Antibody Fv Edits Against a DUF721 Domain-Containing Protein

The target is a DUF721 domain-containing protein from unclassified Acidobacteriota.

Target sequence: MRQFPAAGVNRLNEMVKAVRRRQGWGDISAVVDPPLRPEHPPVLRLEKSGTTLCVPIDVRAVEQAMRTGQESPLLVEIKQGFLRILKAAERREKVFRPAGPPRKGRSF

Starting Fv, numbered sequentially along each chain: VH: QVQLVQSGAEVKKPGASVKVSCKASGYTYTNYAINWMRQAPGQGLEWMGWIVWKYKIPKYADKFQGRVTFTLDTSISTAYMELSRLRSDDTAVYYCAREDLLTDAFDYWGQGTLVTVSS VL: DVVMTQSPLSLPVTLGQPASISCRSSQSLYDPFFGNYLHWYLQKPGQSPQLLIYKASNRFSGVPDRFSGSGSGTDFTLKISRVEAEDVGVYYCMQNIQLPYTFGQGTKLEIK

Structure prediction before any mutation:
């Protein structure tokens, strides 16, 4: 299994910026971190409205891009990361913002 | 075989709401979205927004923000578009289309749903 | 918004002859990682649109090889090498490089 080269982290970050701009997700902070160890995947670190998510990028998608030059699977992985932080931020809002004041007629 | 089958034509009065359904079949929707477009009589196509199957996360064109809602019922593989506070210039054929998140193309389209808004 | 301008808007063609449709965008549709975000659709009379070409030059599955797309950046062309009766309809280019996604005005192809 090939490890993702360090220069590829910079390429991944440029891909992330392109996806963010194209999809109109400018309110989401997104950075690809280099792996802590050579055998680990690079990690897409996302933040929105106080919610943080770290998503490993599938090493197989990275390897396919390196082997074939086709980067479309990385596009899908990056889009899914953004969709995950959007969902996580939505769930956090529901937890911190309970239903409005008690309504008349609630059963006990 | 990929199919998108839409609900039938609707006639509405100004101020009402309409909900158009789009039933998807013939594919596993993990890496797909549904895009919604409309086409006024004798005119071109206008994009309204998308919703992603896996996460049920919508995106709306700014023009329709606040009036349109996209939802999914994954138990019956059906996407919905609801447009509220209808006016006569909302008269159009409404289309759903599958977006392949790999190619970003709208590869299969529903047959369209005519919505007529008249007093 | 990215403005998509097609020409011609009306295209009468003799059966069996070539046809060419131009699409110009107000901004570049080119992404250095993912290519050109330009797609071509055909809407036959009484039908919904169908995908012909995606990412400027890739023929969608089942599309006859007489259809080809070319161009990059802001200037794109759809060509039909030999027009058949079933090619009648309105051709649209569409960009999805940025929101909102926008279509050209359409080019109506007719057999004269």
């Amino acid at each position: 299994m090939r490890q993702f080269p360090a220069a590829g982290v910079n390429r991944l970050n440029e891909m992330v910026k392109a996806v963010r701009r194209r999809q109109g997700w400018g309110d989401i902070s997104a950075v690809v971190d280099p792996p802590l160890r050579p055998e680990h995947p690079p990690v897409l670190r996302l933040e929105k409205s106080g919610t943080t998510l770290c998503v490993p990028i599938d090493v197989r998608a990275v390897e396919q891009a390196m082997r074939t030059g086709q980067e479309s699977p990385l596009l899908v992985e990056i889009k899914q990361g953004f969709l995950r932080i959007l969902k996580a931020a939505e769930r956090r809002e529901k937890v911190f913002r309970p239903a409005g004041p008690p309504r008349k007629g609630r059963s006990f | 075989q990929v199919q998108l089958v839409q609900s039938g034509a609707e006639v509405k009065k100004p101020g009402a709401s309409v909900k158009v359904s789009c039933k998807a079949s013939g594919y596993t929707y993990t890496n797909y979205a549904i895009n919604w477009m409309r086409q006024a009589p004798g005119q071109g196509l206008e994009w309204m927004g998308w919703i992603v199957w896996k996460y049920k996360i919508p995106k709306y064109a700014d023009k329709f923000q606040g009036r349109v809602t996209f939802t999914l019922d994954t138990s019956i593989s059906t996407a919905y578009m609801e447009l509220s506070r209808l006016r006569s210039d909302d008269t159009a054929v409404y289309y759903c289309a599958r977006e392949d998140l790999l190619t970003d193309a709208f590869d299969y389209w529903g047959q369209g749903t005519l919505v007529t808004v008249s007093s | 918004d990215v403005v998509m301008t097609q020409s011609p808007l009306s295209l009468p063609v003799t059966l069996g002859q070539p046809a060419s449709i131009s699409c110009r965008s107000s901004q570049s549709l080119y992404d250095p990682f993912f290519g050109n975000y330009l797609h071509w659709y055909l809407q036959k009379p009484g039908q919904s649109p169908q995908l012909l070409i995606y990412k400027a030059s890739n023929r969608f599955s089942g599309v006859p090889d007489r259809f080809s797309g070319s161009g990059s950046g802001t200037d794109f062309t759809l060509k039909i090498s030999r027009v058949e009766a079933e090619d009648v309809g309105v051709y649209y280019c569409m960009q999805n490089i940025q929101l909102p996604y926008t279509f050209g005005q359409g080019t109506k192809l007719e057999i004269k």

All structures and effects on binding are computed, and none has been measured.

1. The first mutant changes heavy-chain asparagine 31 to isoleucine and heavy-chain tryptophan 50 to glutamine, for a large predicted loss. In the starting baseline, Asn31 hydrogen-bonds to target Gln80, while Trp50 rests against target Trp25 and Leu83. The mutant cannot be placed reliably, and either edit may be responsible.

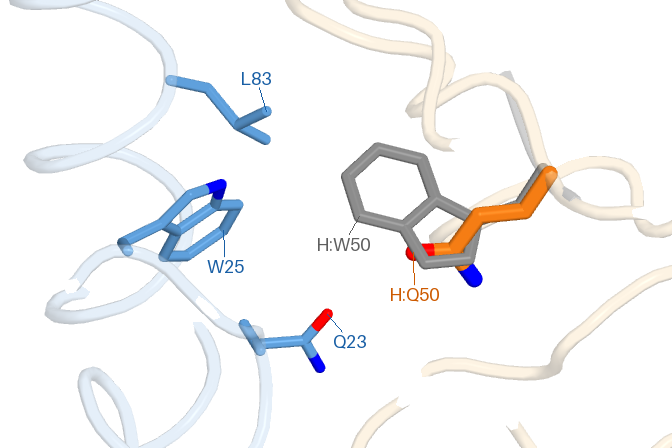
Heavy-chain tryptophan 50 (gray) to glutamine (orange), overlaid on the baseline pose, with target Gln23, Trp25 and Leu83 (blue). Here and below, any dashes link polar atoms that lie close in one sampled model; the discussion ignores those that don't recur across predictions.

2. Heavy-chain leucine 102 to lysine, with light-chain leucine 99 to phenylalanine, is computed to be strongly unfavorable. The heavy-chain leucine meets target Ser72 and Val76, and the light-chain leucine meets target Gln23. The new pose is uncertain, but added charge or added bulk could disturb these contacts.

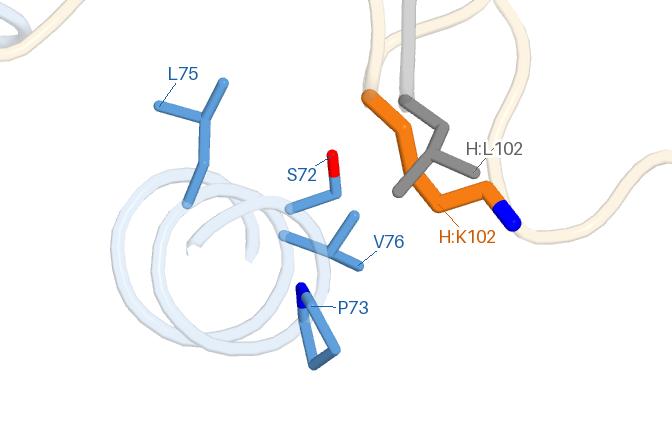
Heavy-chain leucine 102 to lysine, near target Ser72, Pro73, Leu75 and Val76.

3. Heavy-chain aspartate 104 to tyrosine is expected to reduce affinity sharply. The aspartate forms salt bridges with target Arg22 and Lys79. A neutral ring cannot replace these, which probably explains why no dependable complex emerges.

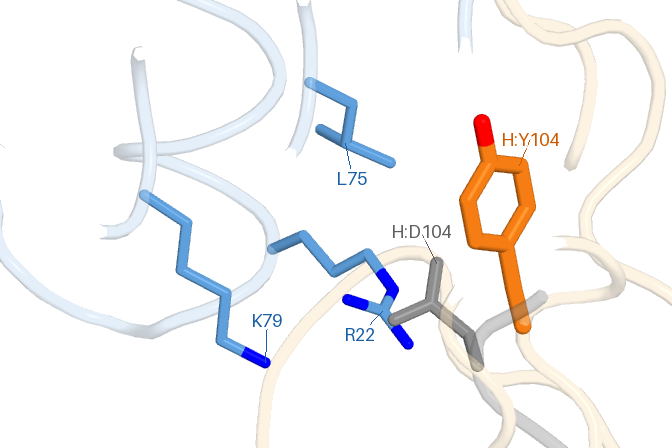
Heavy-chain aspartate 104 to tyrosine, with target Arg22, Leu75 and Lys79.

4. Pairing heavy-chain aspartate 104 to tyrosine with light-chain phenylalanine 34 to tryptophan also gives a large predicted loss. Phe34 lies against target Met15, Val19 and Leu75, but the mutant's contacts are unresolved. Because the tyrosine alone accounts for a severe drop, the tryptophan cannot be judged.

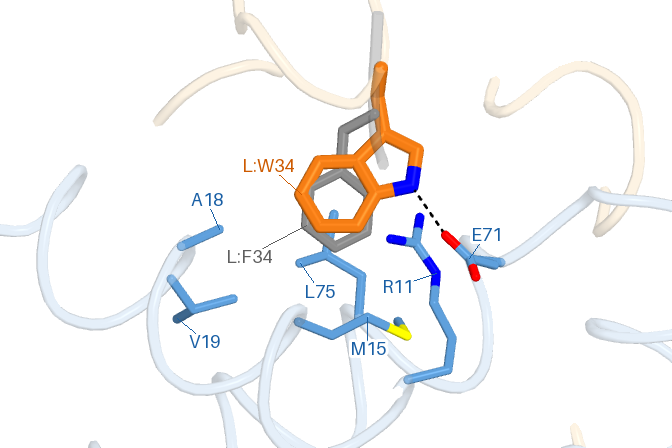
Light-chain phenylalanine 34 to tryptophan, near target Met15, Ala18, Val19 and Leu75.

5. Light-chain aspartate 31 to tyrosine, with light-chain leucine 99 to arginine, is predicted to be very harmful. Asp31 only grazes target Ala18, and Leu99 contacts target Gln23. No reliable pose results. Both edits make the binder more positive, which may suit this basic surface poorly.

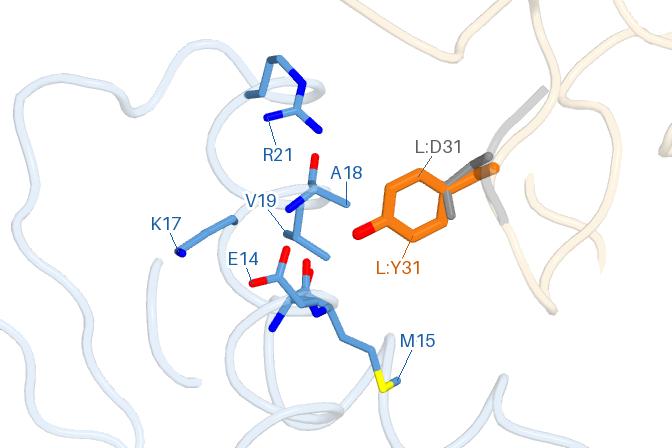
Light-chain aspartate 31 to tyrosine, overlaid on the baseline pose, near target Lys17, Ala18 and Arg21.

6. Heavy-chain valine 52 to leucine and light-chain glutamine 98 to leucine together bring a large predicted loss. Val52 sits against target Leu83, whereas Gln98 makes only marginal contact with target Arg22. Crowding at position 52 is plausible, although the pose is uncertain and neither edit is isolated.

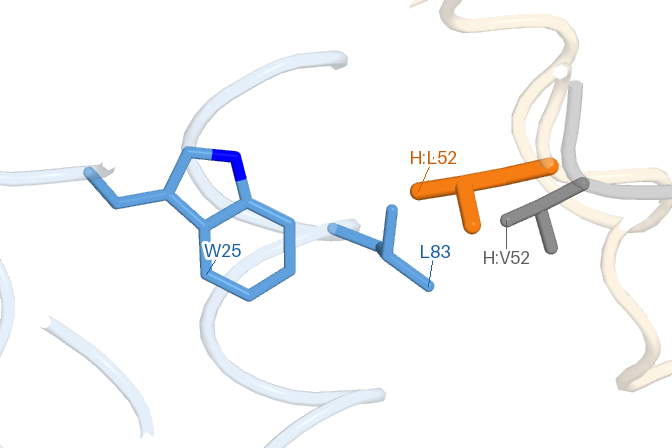
Heavy-chain valine 52 to leucine, overlaid on the baseline pose, with target Trp25 and Leu83.

7. Heavy-chain leucine 101 to isoleucine is computed to be unfavorable. The leucine hydrogen-bonds to target Lys79 through its own backbone. Branching closer to that backbone might distort the loop, though there is no trustworthy pose to confirm this.

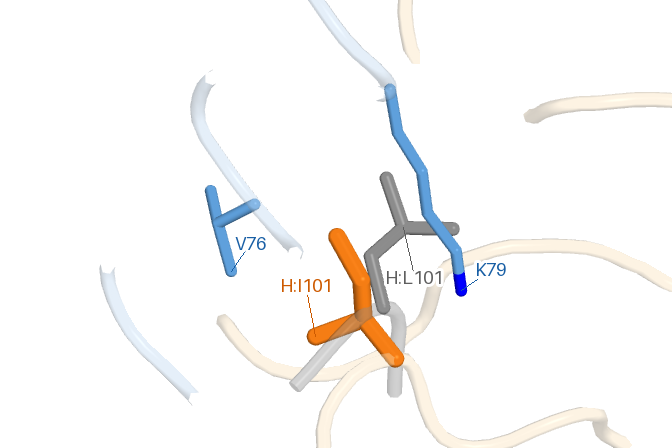
Heavy-chain leucine 101 to isoleucine, beside target Val76 and Lys79.

8. Heavy-chain leucine 101 to phenylalanine yields a large predicted gain and enters the baseline. The backbone hydrogen bond gives way to packing against target Lys79 and Leu83, suggesting that a broad ring covers this helix better. Heavy-chain Thr30 gains a backbone hydrogen bond to target Gln80, heavy-chain Asn31 reaches target Val76, and heavy-chain Tyr55 exchanges target Gln80 for Lys87.

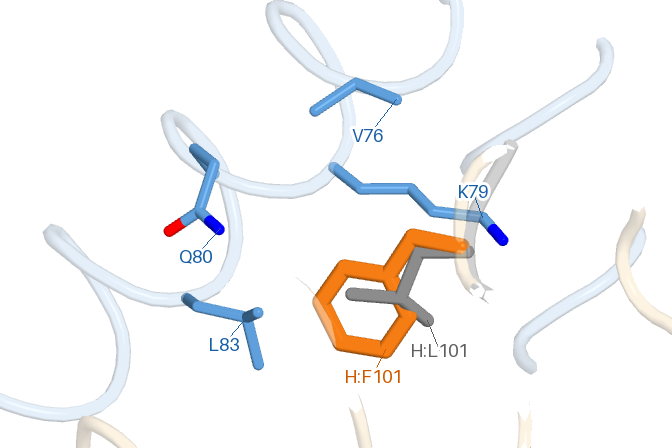
Heavy-chain leucine 101 to phenylalanine, with target Val76, Lys79, Gln80 and Leu83.

9. Changing heavy-chain threonine 30 to tyrosine and heavy-chain tryptophan 50 to tyrosine is expected to reduce affinity greatly. Position 30 loses its backbone hydrogen bond to target Gln80 and finds no lasting partner. Position 50 trades packing against target Trp25 for a hydrogen bond to the backbone of target Gln23. Heavy-chain Asn31 also releases target Val76 and Gln80, and new contacts elsewhere apparently fail to compensate.

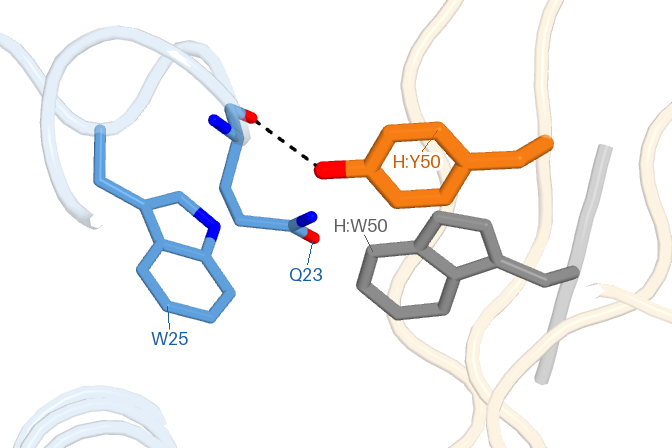
Heavy-chain tryptophan 50 to tyrosine, beside target Gln23 and Trp25.

10. Heavy-chain valine 52 to methionine is predicted to be harmful. Both residues touch target Leu83, so the contacts do not explain the difference. The longer side chain may fit less comfortably.

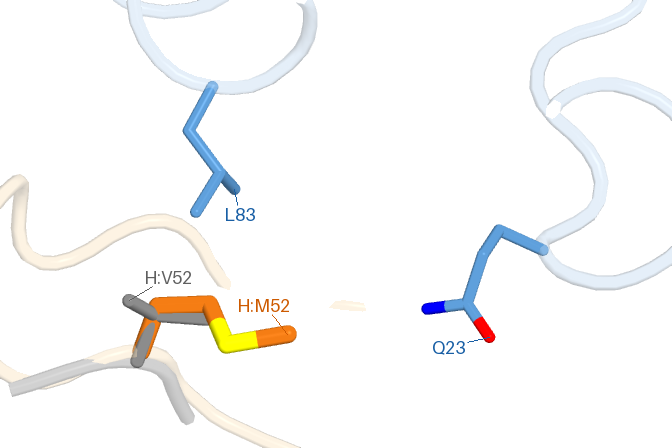
Heavy-chain valine 52 to methionine, near target Gln23 and Leu83.

11. For light-chain aspartate 31 to asparagine, the predicted loss is large. The aspartate's faint contact with target Ala18 hardly accounts for this, and the mutant has no well-defined pose. Since the two side chains are similar in size, the negative charge probably matters.

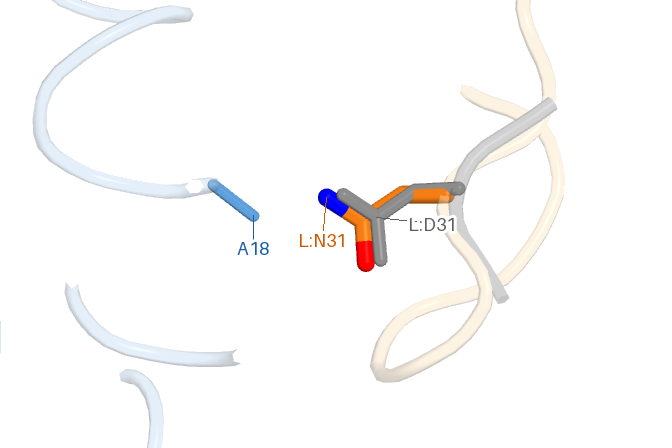
Light-chain aspartate 31 to asparagine, overlaid on the baseline pose, beside target Ala18.

12. Heavy-chain valine 52 to aspartate is expected to enhance affinity substantially and is carried forward. Position 52 still touches target Leu83, while heavy-chain Trp50 regains contact with that leucine and heavy-chain Phe101 adds target Gln80. A short side chain without valine's branch near the backbone may let these rings settle closer.

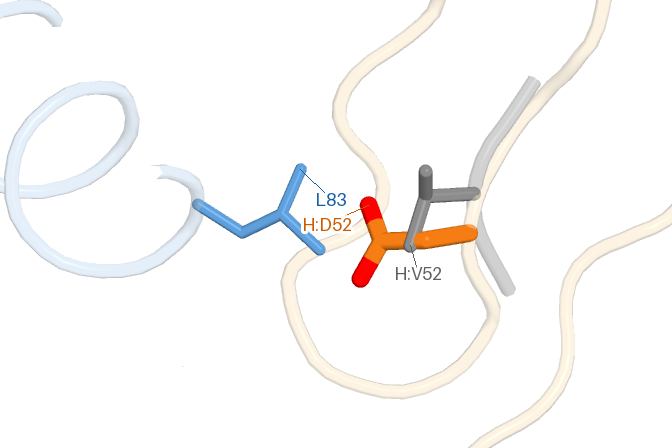
Heavy-chain valine 52 to aspartate, beside target Leu83.

13. Heavy-chain phenylalanine 106 to leucine, with light-chain tyrosine 37 to leucine, is computed to be favorable, and both join the baseline. Position 106 has no persistent target contact before or after, and position 37 stays against target Arg22. Heavy-chain Trp50 and Lys59 gain hydrogen bonds to target Gln23, although some contacts lapse, including the salt bridge from heavy-chain Asp104 to target Lys79. The smaller residues may allow the interface to readjust, but their contributions cannot be separated.

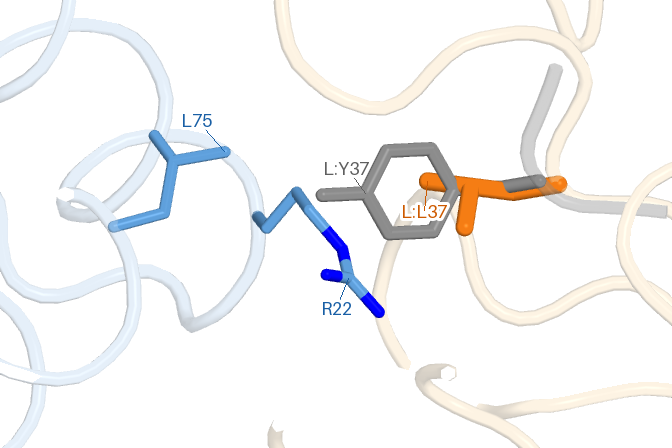
Light-chain tyrosine 37 to leucine, with target Arg22 and Leu75.

14. Heavy-chain aspartate 52 to alanine is predicted to be harmless but no improvement, so the baseline keeps aspartate. Alanine preserves the contact with target Leu83. This suggests that aspartate's advantage over valine comes from shape more than charge.

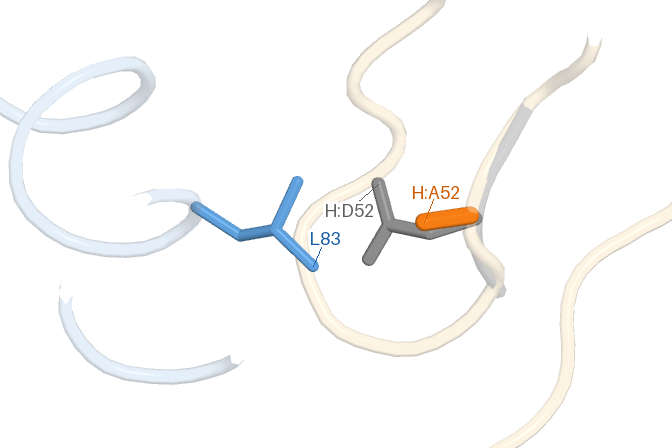
Heavy-chain aspartate 52 to alanine, beside target Leu83.

15. Heavy-chain isoleucine 57 to leucine leaves predicted affinity about the same and is not retained. Both cover target Leu83, Leu86 and Lys87. Leucine also reaches target Phe108, while heavy-chain Lys59 loses its hydrogen bond to the backbone of target Gln23, changes that may cancel.

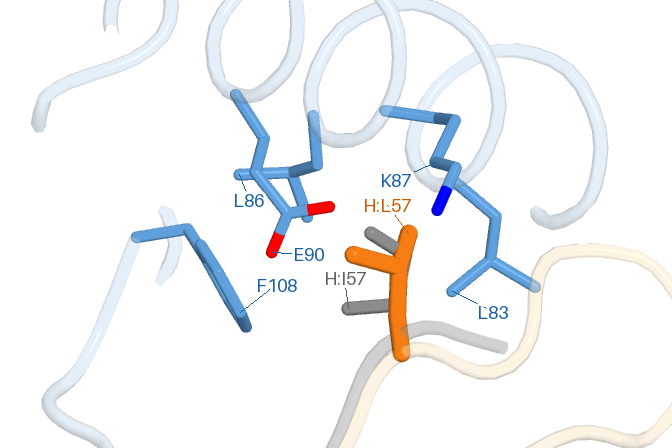
Heavy-chain isoleucine 57 to leucine, near target Leu83, Leu86, Lys87 and Phe108.

16. Combining heavy-chain glutamate 99 to arginine with heavy-chain phenylalanine 101 to asparagine is computed to be highly unfavorable. Glutamate's salt bridge to target Lys79 is replaced by a positive charge near target Arg22 and Lys79, although the arginine hydrogen-bonds to target Gln23. Asparagine merely brushes Lys79, where the ring covers target Val76, Lys79 and Leu83. Repulsion and lost packing may both contribute.

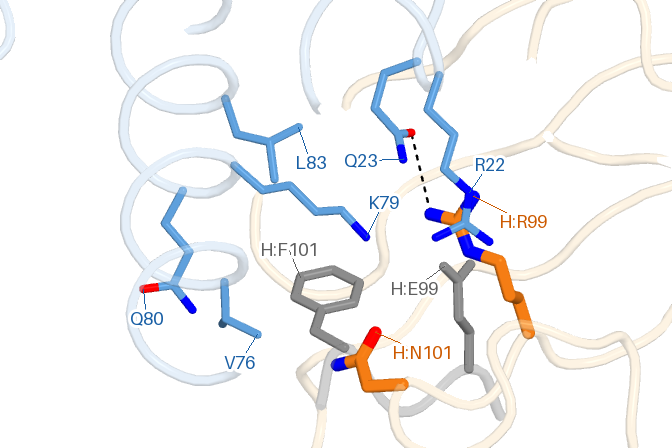
Heavy-chain glutamate 99 to arginine and phenylalanine 101 to asparagine, with target Arg22, Gln23, Val76, Lys79 and Leu83.

17. Heavy-chain tyrosine 55 to aspartate, with heavy-chain phenylalanine 101 to arginine, produces a large predicted loss. Tyr55 lies along target Leu83, Arg84 and Lys87, and Phe101 along target Val76, Lys79 and Leu83. The mutant's placement is unreliable, but removing both rings probably strips packing from this helix.

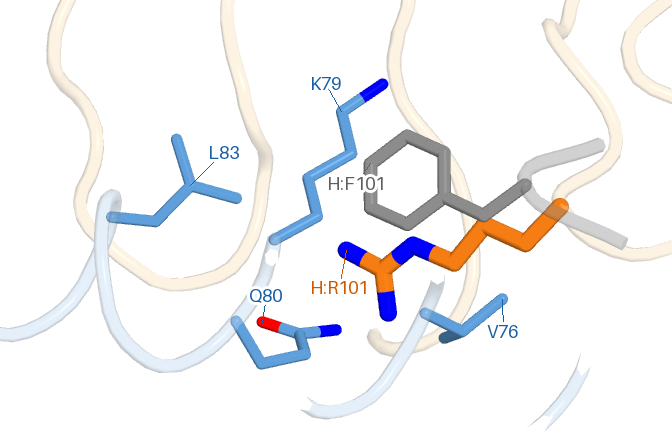
Heavy-chain phenylalanine 101 to arginine, overlaid on the baseline pose, with target Val76, Lys79, Gln80 and Leu83.

The best design overall is mutant 13, with a confidently modelled interface and a large predicted gain over the start. It carries heavy-chain valine 52 to aspartate, leucine 101 to phenylalanine and phenylalanine 106 to leucine, plus light-chain tyrosine 37 to leucine.

Final Fv: VH: QVQLVQSGAEVKKPGASVKVSCKASGYTYTNYAINWMRQAPGQGLEWMGWIDWKYKIPKYADKFQGRVTFTLDTSISTAYMELSRLRSDDTAVYYCAREDFLTDALDYWGQGTLVTVSS VL: DVVMTQSPLSLPVTLGQPASISCRSSQSLYDPFFGNLLHWYLQKPGQSPQLLIYKASNRFSGVPDRFSGSGSGTDFTLKISRVEAEDVGVYYCMQNIQLPYTFGQGTKLEIK

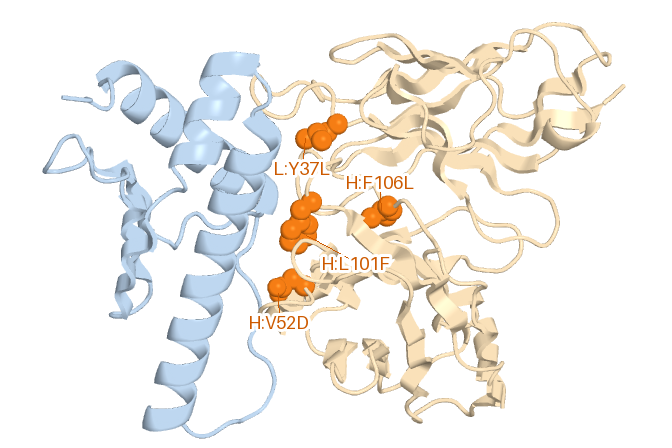
The final complex, with the target pale blue, the binder pale orange and side chains that differ from the start as orange spheres.

Against this target, the predictions favor aromatic and aliphatic coverage of the helical surface from Ser72 to Lys87. Heavy-chain Phe101 has the clearest support, and heavy-chain Trp50, Tyr55, Leu102 and either isoleucine or leucine at 57 extend that coverage. Heavy-chain position 52 does best with a compact aspartate or alanine. On the target helix spanning Arg11 to Gln23, light-chain Phe33, Phe34, Leu37 and Leu99 supply the packing.

The predictions also favor acids facing the target's basic residues. In the final model, heavy-chain Glu99 pairs with target Lys79, heavy-chain Asp104 with target Arg22, and light-chain Asp31 with target Arg21. Hydrogen bonds to target Gln23 and Gln80 complete the interface.

Single edits argue against neutralizing heavy-chain Asp104 or light-chain Asp31, and against methionine at heavy-chain 52 or isoleucine at heavy-chain 101. Less certainly, because the evidence comes from paired edits, the predictions disfavor adding positive charge or replacing the heavy-chain interface rings with polar side chains.